# Side-chain chemistry at a minibinder interface with a DUF721 protein

The site on this bacterial DUF721 domain-containing protein posed a mixed chemical problem. Its helices and strands displayed leucines and tyrosines among lysines and arginines, so a binder had to cover nonpolar surface while accommodating flexible positive charges. The starting minibinder, 90 residues long, approached it with two helices.

Target sequence: MSNKARSGRFRTLGEAAKNLLDARLGSKLKDYEAVQAWPDAAGPKIASRCVALGIKSDILYVTVPTKVWFTELKALKKKLILNVNQRVGREVIKDIKFITGSSKRKQ

Starting binder sequence: SIKERILEAIFREEGRTMRQVLETIDEIEEVLARVRRRFERILRRGELPTEEELREYAEDLERVQRLLRRAERLIERLRELDRAGEAVLQ

The predicted pose of the binder on its target:
């Protein structure tokens, strides 16, 4: 029995399930990866206070503790966008919106 | 704003649901790795599988089927949440 012809051409059921789920998830997986990249992209000082929530229409939504943060983070926005996209390896987001909200909560 | 609070809740639920999808995939991989190891032991032995080994195989396949159905439900939940988020933003 040729192991290469039989096993090498067929992916495992687990690998096949992953490939199907990737196809079904589309950009949502990359969106999730971009959200998870936020702490490293923003650095520890910002990430400890500002939480990436999710992406809609290529916009990353990030909470800030108070509106005082809007001005400072607005000045950094272009760099933050580049850092997030660079860590994911593609242009996932085109903009960041800062909203006031919980920086951390138990659900 | 109320709109922002609703959007935040949707995003947090999306994150939780995606983690559950990834955990479910990890469980599928674990079960299939166990099946592969058992099959390889049987082949090395050079004898037919026992009735107990066949039962264990059937149980593992049933578990994979349940996990796949769970993953499908979670992905559909993600789609519902995506639509809800779009509706909030119009």
């Amino acid at each position: 029995m040729s192991n290469k012809a039989r096993s090498g051409r067929f992916r495992t059921l687990g690998e096949a399930a992953k490939n199907l789920l990737d196809a079904r998830l589309g950009s949502k997986l990359k969106d999730y990866e971009a959200v998870q990249a936020w702490p490293d992209a923003a650095g520890p000082k910002i990430a400890s206070r500002c939480v990436a929530l999710g992406i809609k229409s290529d916009i990353l939504y990030v909470t800030v503790p108070t509106k005082v943060w809007f001005t400072e983070l607005k000045a950094l926005k272009k760099k933050l966008i580049l850092n997030v996209n660079q860590r994911v390896g593609r242009e996932v987001i085109k903009d960041i919106k800062f909203i006031t909200g919980s920086s951390k909560r138990k659900q | 704003s109320i709109k922002e609070r609703i959007l935040e809740a949707i995003f947090r639920e999306e994150g939780r649901t995606m983690r559950q999808v990834l955990e479910t995939i990890d469980e599928i991989e674990e079960v299939l790795a166990r099946v592969r190891r058992r099959f390889e032991r049987i082949l090395r032995r050079g004898e037919l599988p026992t009735e107990e080994e066949l039962r264990e195989y059937a149980e593992d396949l049933e578990r994979v089927q349940r996990l796949l159905r769970r993953a499908e439900r979670l992905i559909e939940r993600l789609r519902e949440l995506d639509r809800a988020g779009e509706a909030v933003l119009q």

Each reported effect rested on a computed assessment of a predicted structure; nothing was measured. Every mutant was made from, and compared with, the working design, meaning the best binder up to that point. Residues belong to the binder unless assigned to the target.

## The second helix and the periphery

Gly85Leu+Glu86Lys+Leu89His altered the end of the second helix, where Gly85 and Glu86 grazed target Lys56, and Leu89 lay against target Lys56 and Tyr61. Compared with the working design, it produced equivalent predicted binding. Leu85 and His89 met target Lys56, and His89 hydrogen-bonded to target Tyr61. Losses elsewhere, including the salt bridge from Glu14 to target Lys56, may have offset these gains.

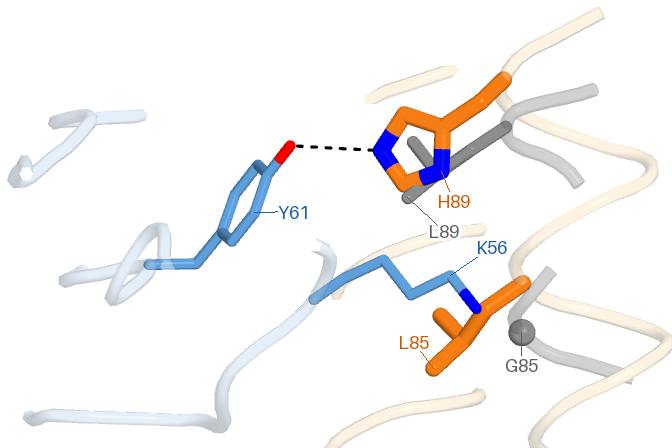
Leu89His and Gly85Leu beside target Lys56 and Tyr61, with old side chains in gray, new ones in orange and target residues in blue. Dashes in these pictures mark polar contacts in a single prediction; the text counts only contacts that most of the models share.

Glu40Asp shortened a first-helix residue that had no stable target contact. With it applied, modelled binding was maintained. Asp40 likewise found no partner, which probably explained the tolerance, although Glu29 lost its salt bridge to target Lys18.

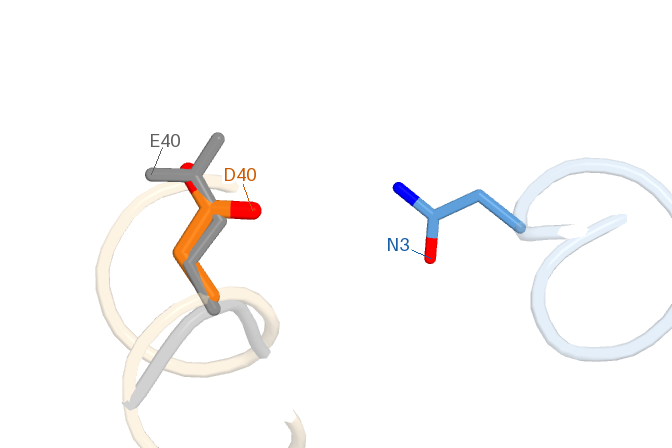
Glu40Asp near target Asn3, with the old binder superimposed on the new pose.

Arg44Glu reversed the charge at another first-helix position without a lasting partner. The prediction suggested no real difference in affinity. Glu44 apparently lay too far from the target to matter, and a new contact between Arg36 and target Phe10 brought no evident benefit.

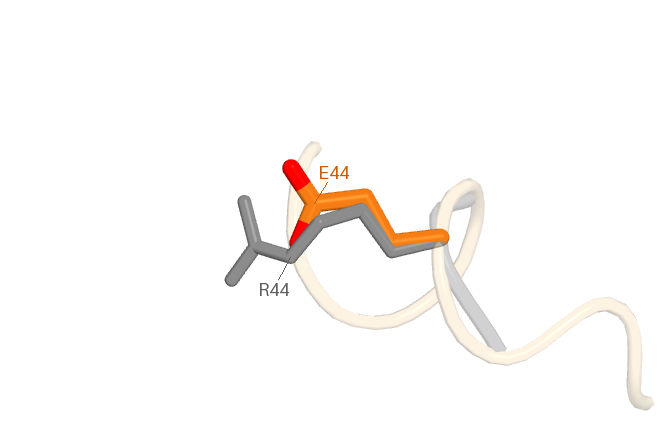
Arg44Glu, with no target residue near enough to be drawn.

## Across the target's strands and helices

Arg12Lys+Leu22Ile+Leu89Phe spanned the interface. Arg12 had rested on target Leu53 and hydrogen-bonded to the backbone of target Ser102, while Leu22 met target Tyr32 and Leu89 met target Lys56 and Tyr61. Against the working design, the mutant lost on predicted affinity. Ile22 and Phe89 kept the same partners, but Lys12 disengaged, the pose shifted, and the salt bridges of Glu14 and Glu29 disappeared. No single mutation could be blamed.

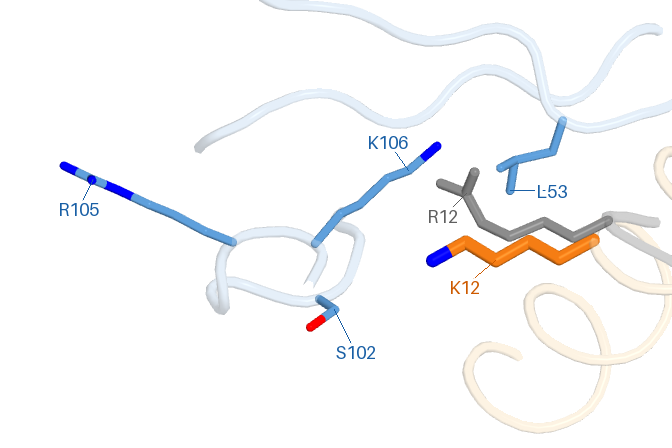
Arg12Lys with target Leu53, Ser102, Arg105 and Lys106.

Arg12Phe alone replaced the same arginine, beside target Leu53 and Ser102, with an aromatic ring. It produced computed binding equivalent to that of the working design. Phe12 lay against target Arg105 instead, and Met18 reached target Leu29. The new packing may have compensated for the lost hydrogen bond.

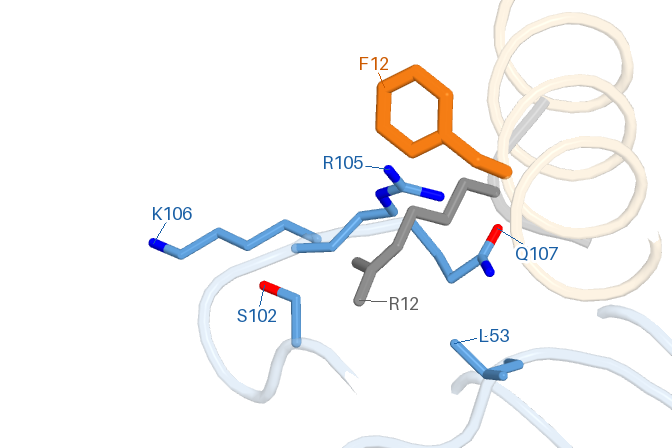
Arg12Phe with target Leu53, Ser102, Arg105, Lys106 and Gln107.

In Glu4Asn+Glu29Asp+Leu68Met, the original Glu4 had touched target Ile99, Glu29 had formed a salt bridge with target Lys18, and Leu68 had skimmed target Ala17. With these mutations applied, binding was expected to hold steady. Asn4 retained its partner, Asp29 only brushed target Gly14, and Met68 made no stable contact. The salt bridge at position 29 therefore seemed dispensable.

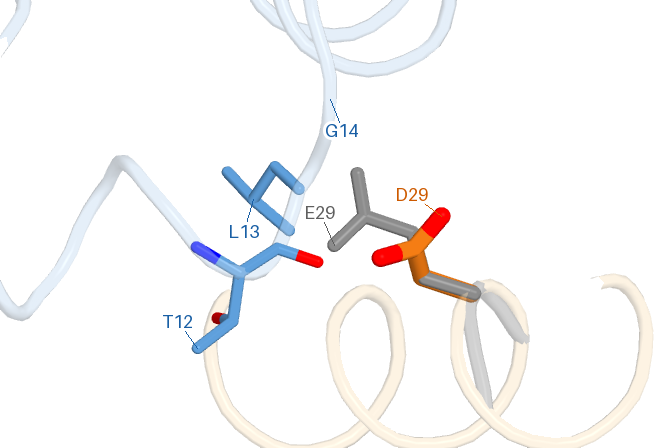
Glu29Asp near target Thr12, Leu13 and Gly14, with the old binder superimposed on the new pose.

Leu22Trp+Arg36Lys+Gly85Trp replaced the leucine on target Tyr32 and residues marginally touching target Thr12 and Lys56, respectively. The prediction pointed to a loss in affinity. Trp22 covered target Leu29 and Tyr32, and Trp85 covered target Lys56 and Tyr61, but Leu7 left target Tyr61 and Met18 left target Leu25. The bulky indoles may have displaced existing packing, though their effects were not isolated.

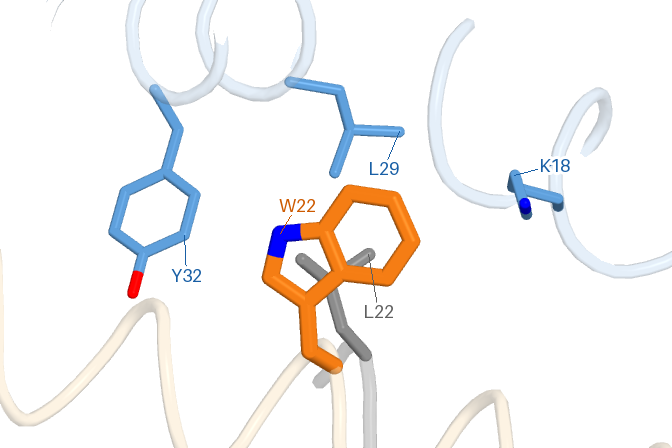
Leu22Trp with target Lys18, Leu29 and Tyr32.

Glu8Thr+Met18Phe+Gly85Ala changed the glutamate on target Leu53, the methionine among target Leu25, Lys28 and Tyr32, and the glycine near target Lys56. It trailed the working design in predicted affinity. Thr8 kept its contact and Phe18 added target Leu29, whereas Ala85 found no steady partner and both Glu14 and Glu29 lost their salt bridges. A rigid ring perhaps fitted less well than flexible methionine, but the accompanying mutations could also have been responsible.

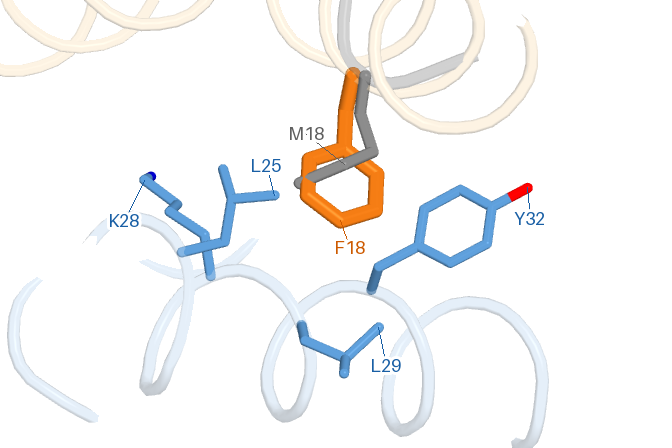
Met18Phe among target Leu25, Lys28, Leu29 and Tyr32.

## The surfaces around target Gly14 and Lys56

Leu32Phe, made in the still unchanged starting binder, enlarged a first-helix residue resting on target Leu13. It produced tighter predicted binding and became the working design. Phe32 extended over target Gly14, whose lack of a side chain plausibly left room for a flat ring. Further along, Phe39 met target Phe10 and Glu40 hydrogen-bonded to target Ser7, while the Glu29 salt bridge was lost.

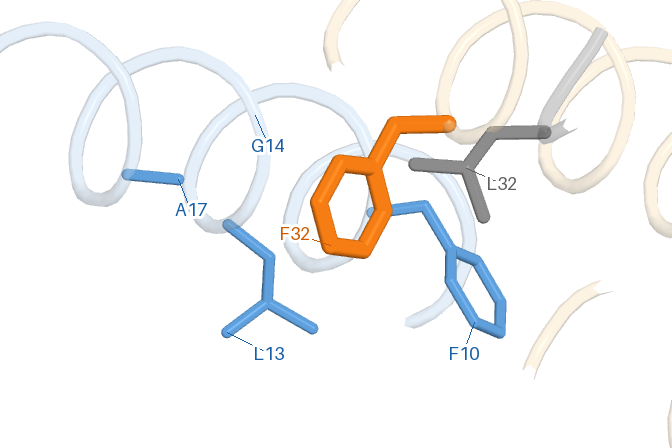
Leu32Phe with target Phe10, Leu13, Gly14 and Ala17.

Gly85Ile added a branched side chain where glycine had scarcely reached target Lys56. With it applied, modelled binding was enhanced, and the mutation was carried forward. Ile85 packed against that lysine, which lost its contacts with Phe11 and Glu14, and Met18 exchanged target Lys28 for target Leu29. Covering the lysine's hydrocarbon stem may have helped, as may removing a flexible glycine from a helix. The earlier substitutions here had all come with other mutations, which obscured their own effects.

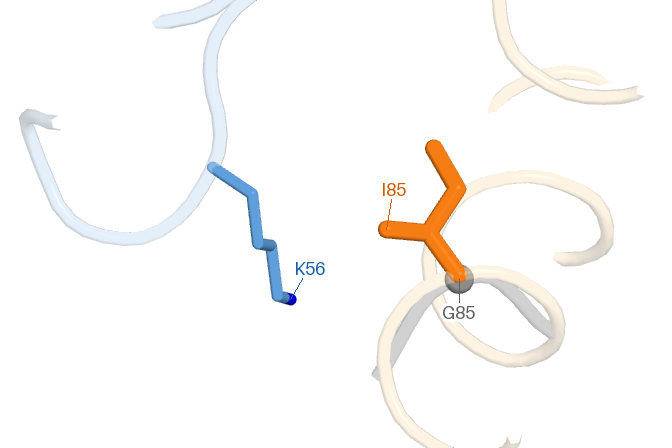
Gly85Ile beside target Lys56.

Phe32Asn exchanged the ring over target Leu13 and Gly14 for a small amide. The prediction indicated no real change in affinity, so Phe32 stayed. Asn32 hydrogen-bonded to target Thr12 and to the backbone of target Gly14 and Glu15, and Glu29 and Arg36 gained salt bridges. Polar bonding at the start of this target helix apparently substituted for aromatic packing. Unlike leucine, both residues engaged target Gly14.

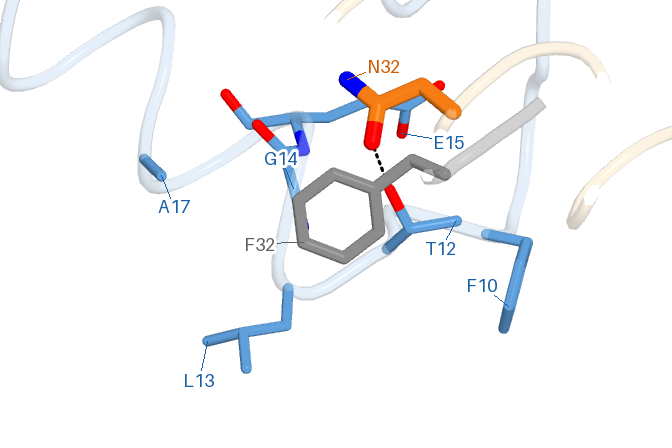
Phe32Asn with target Thr12, Leu13, Gly14, Glu15 and their neighbours.

## The terminal loop and helical face of the target

Glu4Phe+Arg12Lys+Glu72Ala came next. Glu4 had touched target Ile99 and hydrogen-bonded to target Thr100, Arg12 had met target Leu53 and bonded to the backbone of target Ser102 and Lys104, and Glu72 had grazed target Arg24. Against the working design, the mutant lost on computed affinity. Phe4 kept only the packing, Ala72 remained marginal, Lys12 disengaged, and Glu8 released the target's terminal loop. Lysine, shorter than arginine and lacking its broad guanidinium group, may have been unable to hold this loop, although it was never tested alone.

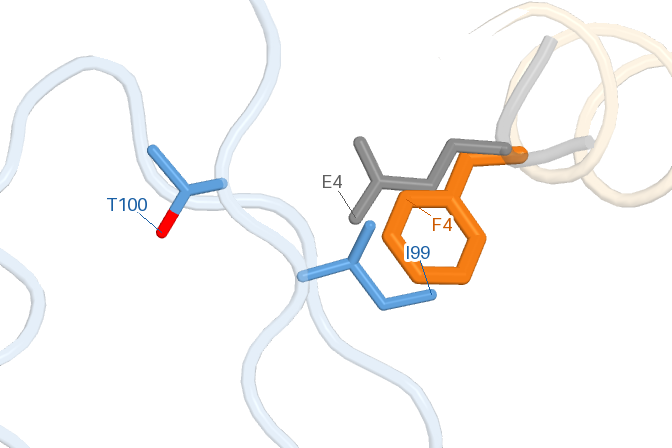
Glu4Phe beside target Ile99 and Thr100.

Glu29Gln+Leu68Phe+Glu72Asp altered the glutamate resting on target Lys18 and second-helix residues that only skimmed target Leu21 and Arg24, respectively. It produced tighter predicted binding than the working design, and all three mutations were retained. Gln29 contacted target Gly14 and Lys18, Phe68 covered target Ala17 and Leu21, and Asp72 formed a salt bridge with target Arg24. Fuller nonpolar coverage and a better-placed charge were plausible causes, but their contributions could not be separated.

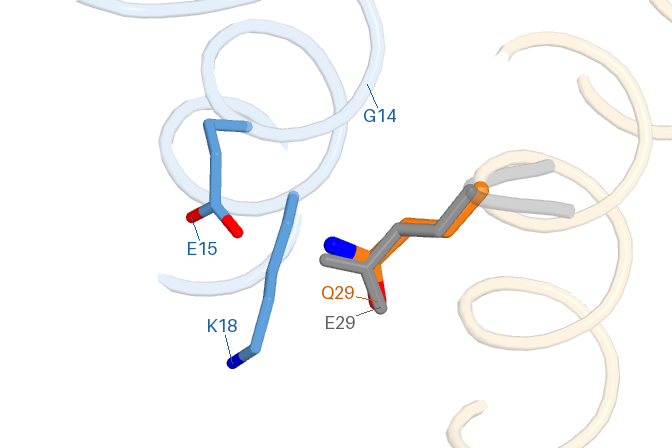
Glu29Gln with target Gly14, Glu15 and Lys18.

Met18Phe+Val21Tyr+Ile25Glu changed successive turns of the first helix. Met18 had sat among target Leu25, Leu29 and Tyr32, Val21 on target Leu25, and Ile25 on target Lys18 and Leu21. With these mutations applied, predicted binding was greatly reduced. The binder adopted a different pose, with Phe18 on target Leu13 and Ala17, Tyr21 bonded to the backbone of target Ala17 and Leu21, and Glu25 paired with target Arg24. The original nonpolar patch probably could not accommodate the combined bulk and charge.

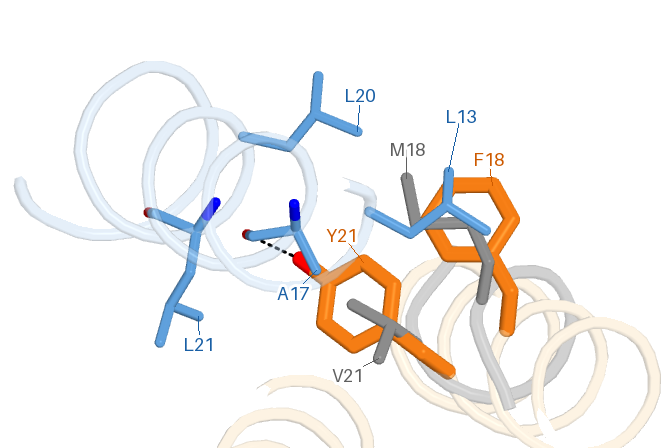
Met18Phe and Val21Tyr near target Leu13, Ala17, Leu20 and Leu21, with the old binder superimposed on the new pose.

Met18Ser changed only the methionine lying among target Leu25, Leu29 and Tyr32. The prediction pointed to a large loss in affinity. Ser18 hardly reached the tyrosine and touched neither leucine. A small polar side chain presumably left this hydrophobic recess unfilled, implicating Met18 as an anchor.

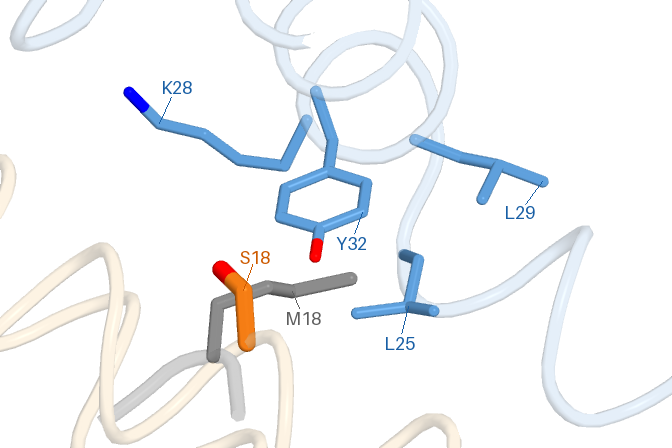
Met18Ser among target Leu25, Lys28, Leu29 and Tyr32.

## The strand positions at target Ile99 and Lys56

Glu4Asp shortened the acid that touched target Ile99 and hydrogen-bonded to target Thr100. The mutant tied with the working design on predicted affinity and was not retained. Asp4 kept the packing but lost the hydrogen bond, suggesting that the bond contributed little or that new contacts from Val35 and Phe39 compensated.

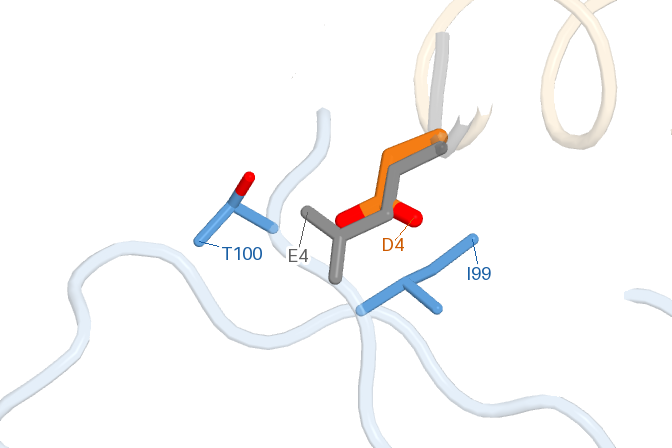
Glu4Asp beside target Ile99 and Thr100.

Ile85Asp put a negative charge in place of the isoleucine lying against target Lys56. It produced equivalent modelled binding, and Ile85 stayed. Asp85 still packed against the lysine and added a salt bridge to it, while Asp82 made a backbone hydrogen bond to the same residue. Charge pairing apparently served as well as nonpolar contact with the lysine's stem.

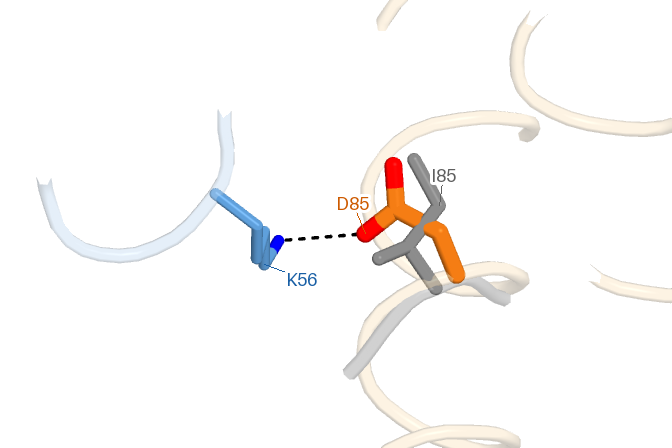
Ile85Asp beside target Lys56.

## The interface as a whole

The best design carried Glu29Gln+Leu32Phe+Leu68Phe+Glu72Asp+Gly85Ile. Its predicted binding was far better than that of the starting binder, and its interface was modelled with confidence.

Final binder sequence: SIKERILEAIFREEGRTMRQVLETIDEIQEVFARVRRRFERILRRGELPTEEELREYAEDLERVQRLFRRADRLIERLRELDRAIEAVLQ

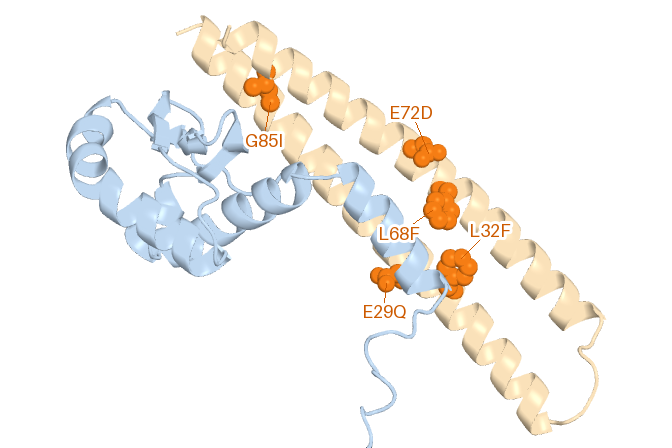
The final complex, with the target in pale blue, the binder in pale orange and side chains differing from the start as orange spheres.

The predictions favoured a nonpolar stripe of Met18, Val21, Leu22 and Ile25 against the target's helical face, with the clearest evidence for Met18. Beyond it, they favoured side chains that reached poorly covered surface: phenylalanine or asparagine at position 32 over target Gly14, and isoleucine or aspartate at position 85 against target Lys56. Gln29, Phe68 and Asp72 were favoured as a group. Phe11 lay on the target's strands but was never varied, position 12 accepted arginine or phenylalanine, and the changes at positions 40 and 44, like Glu4Asp, made little difference.

The predictions weighed most heavily against shrinking Met18 to serine or loading the stripe with rings and charge together. Lysine at position 12, phenylalanine at 18 and tryptophans at 22 and 85 also appeared best avoided, although that evidence came only from combined mutations.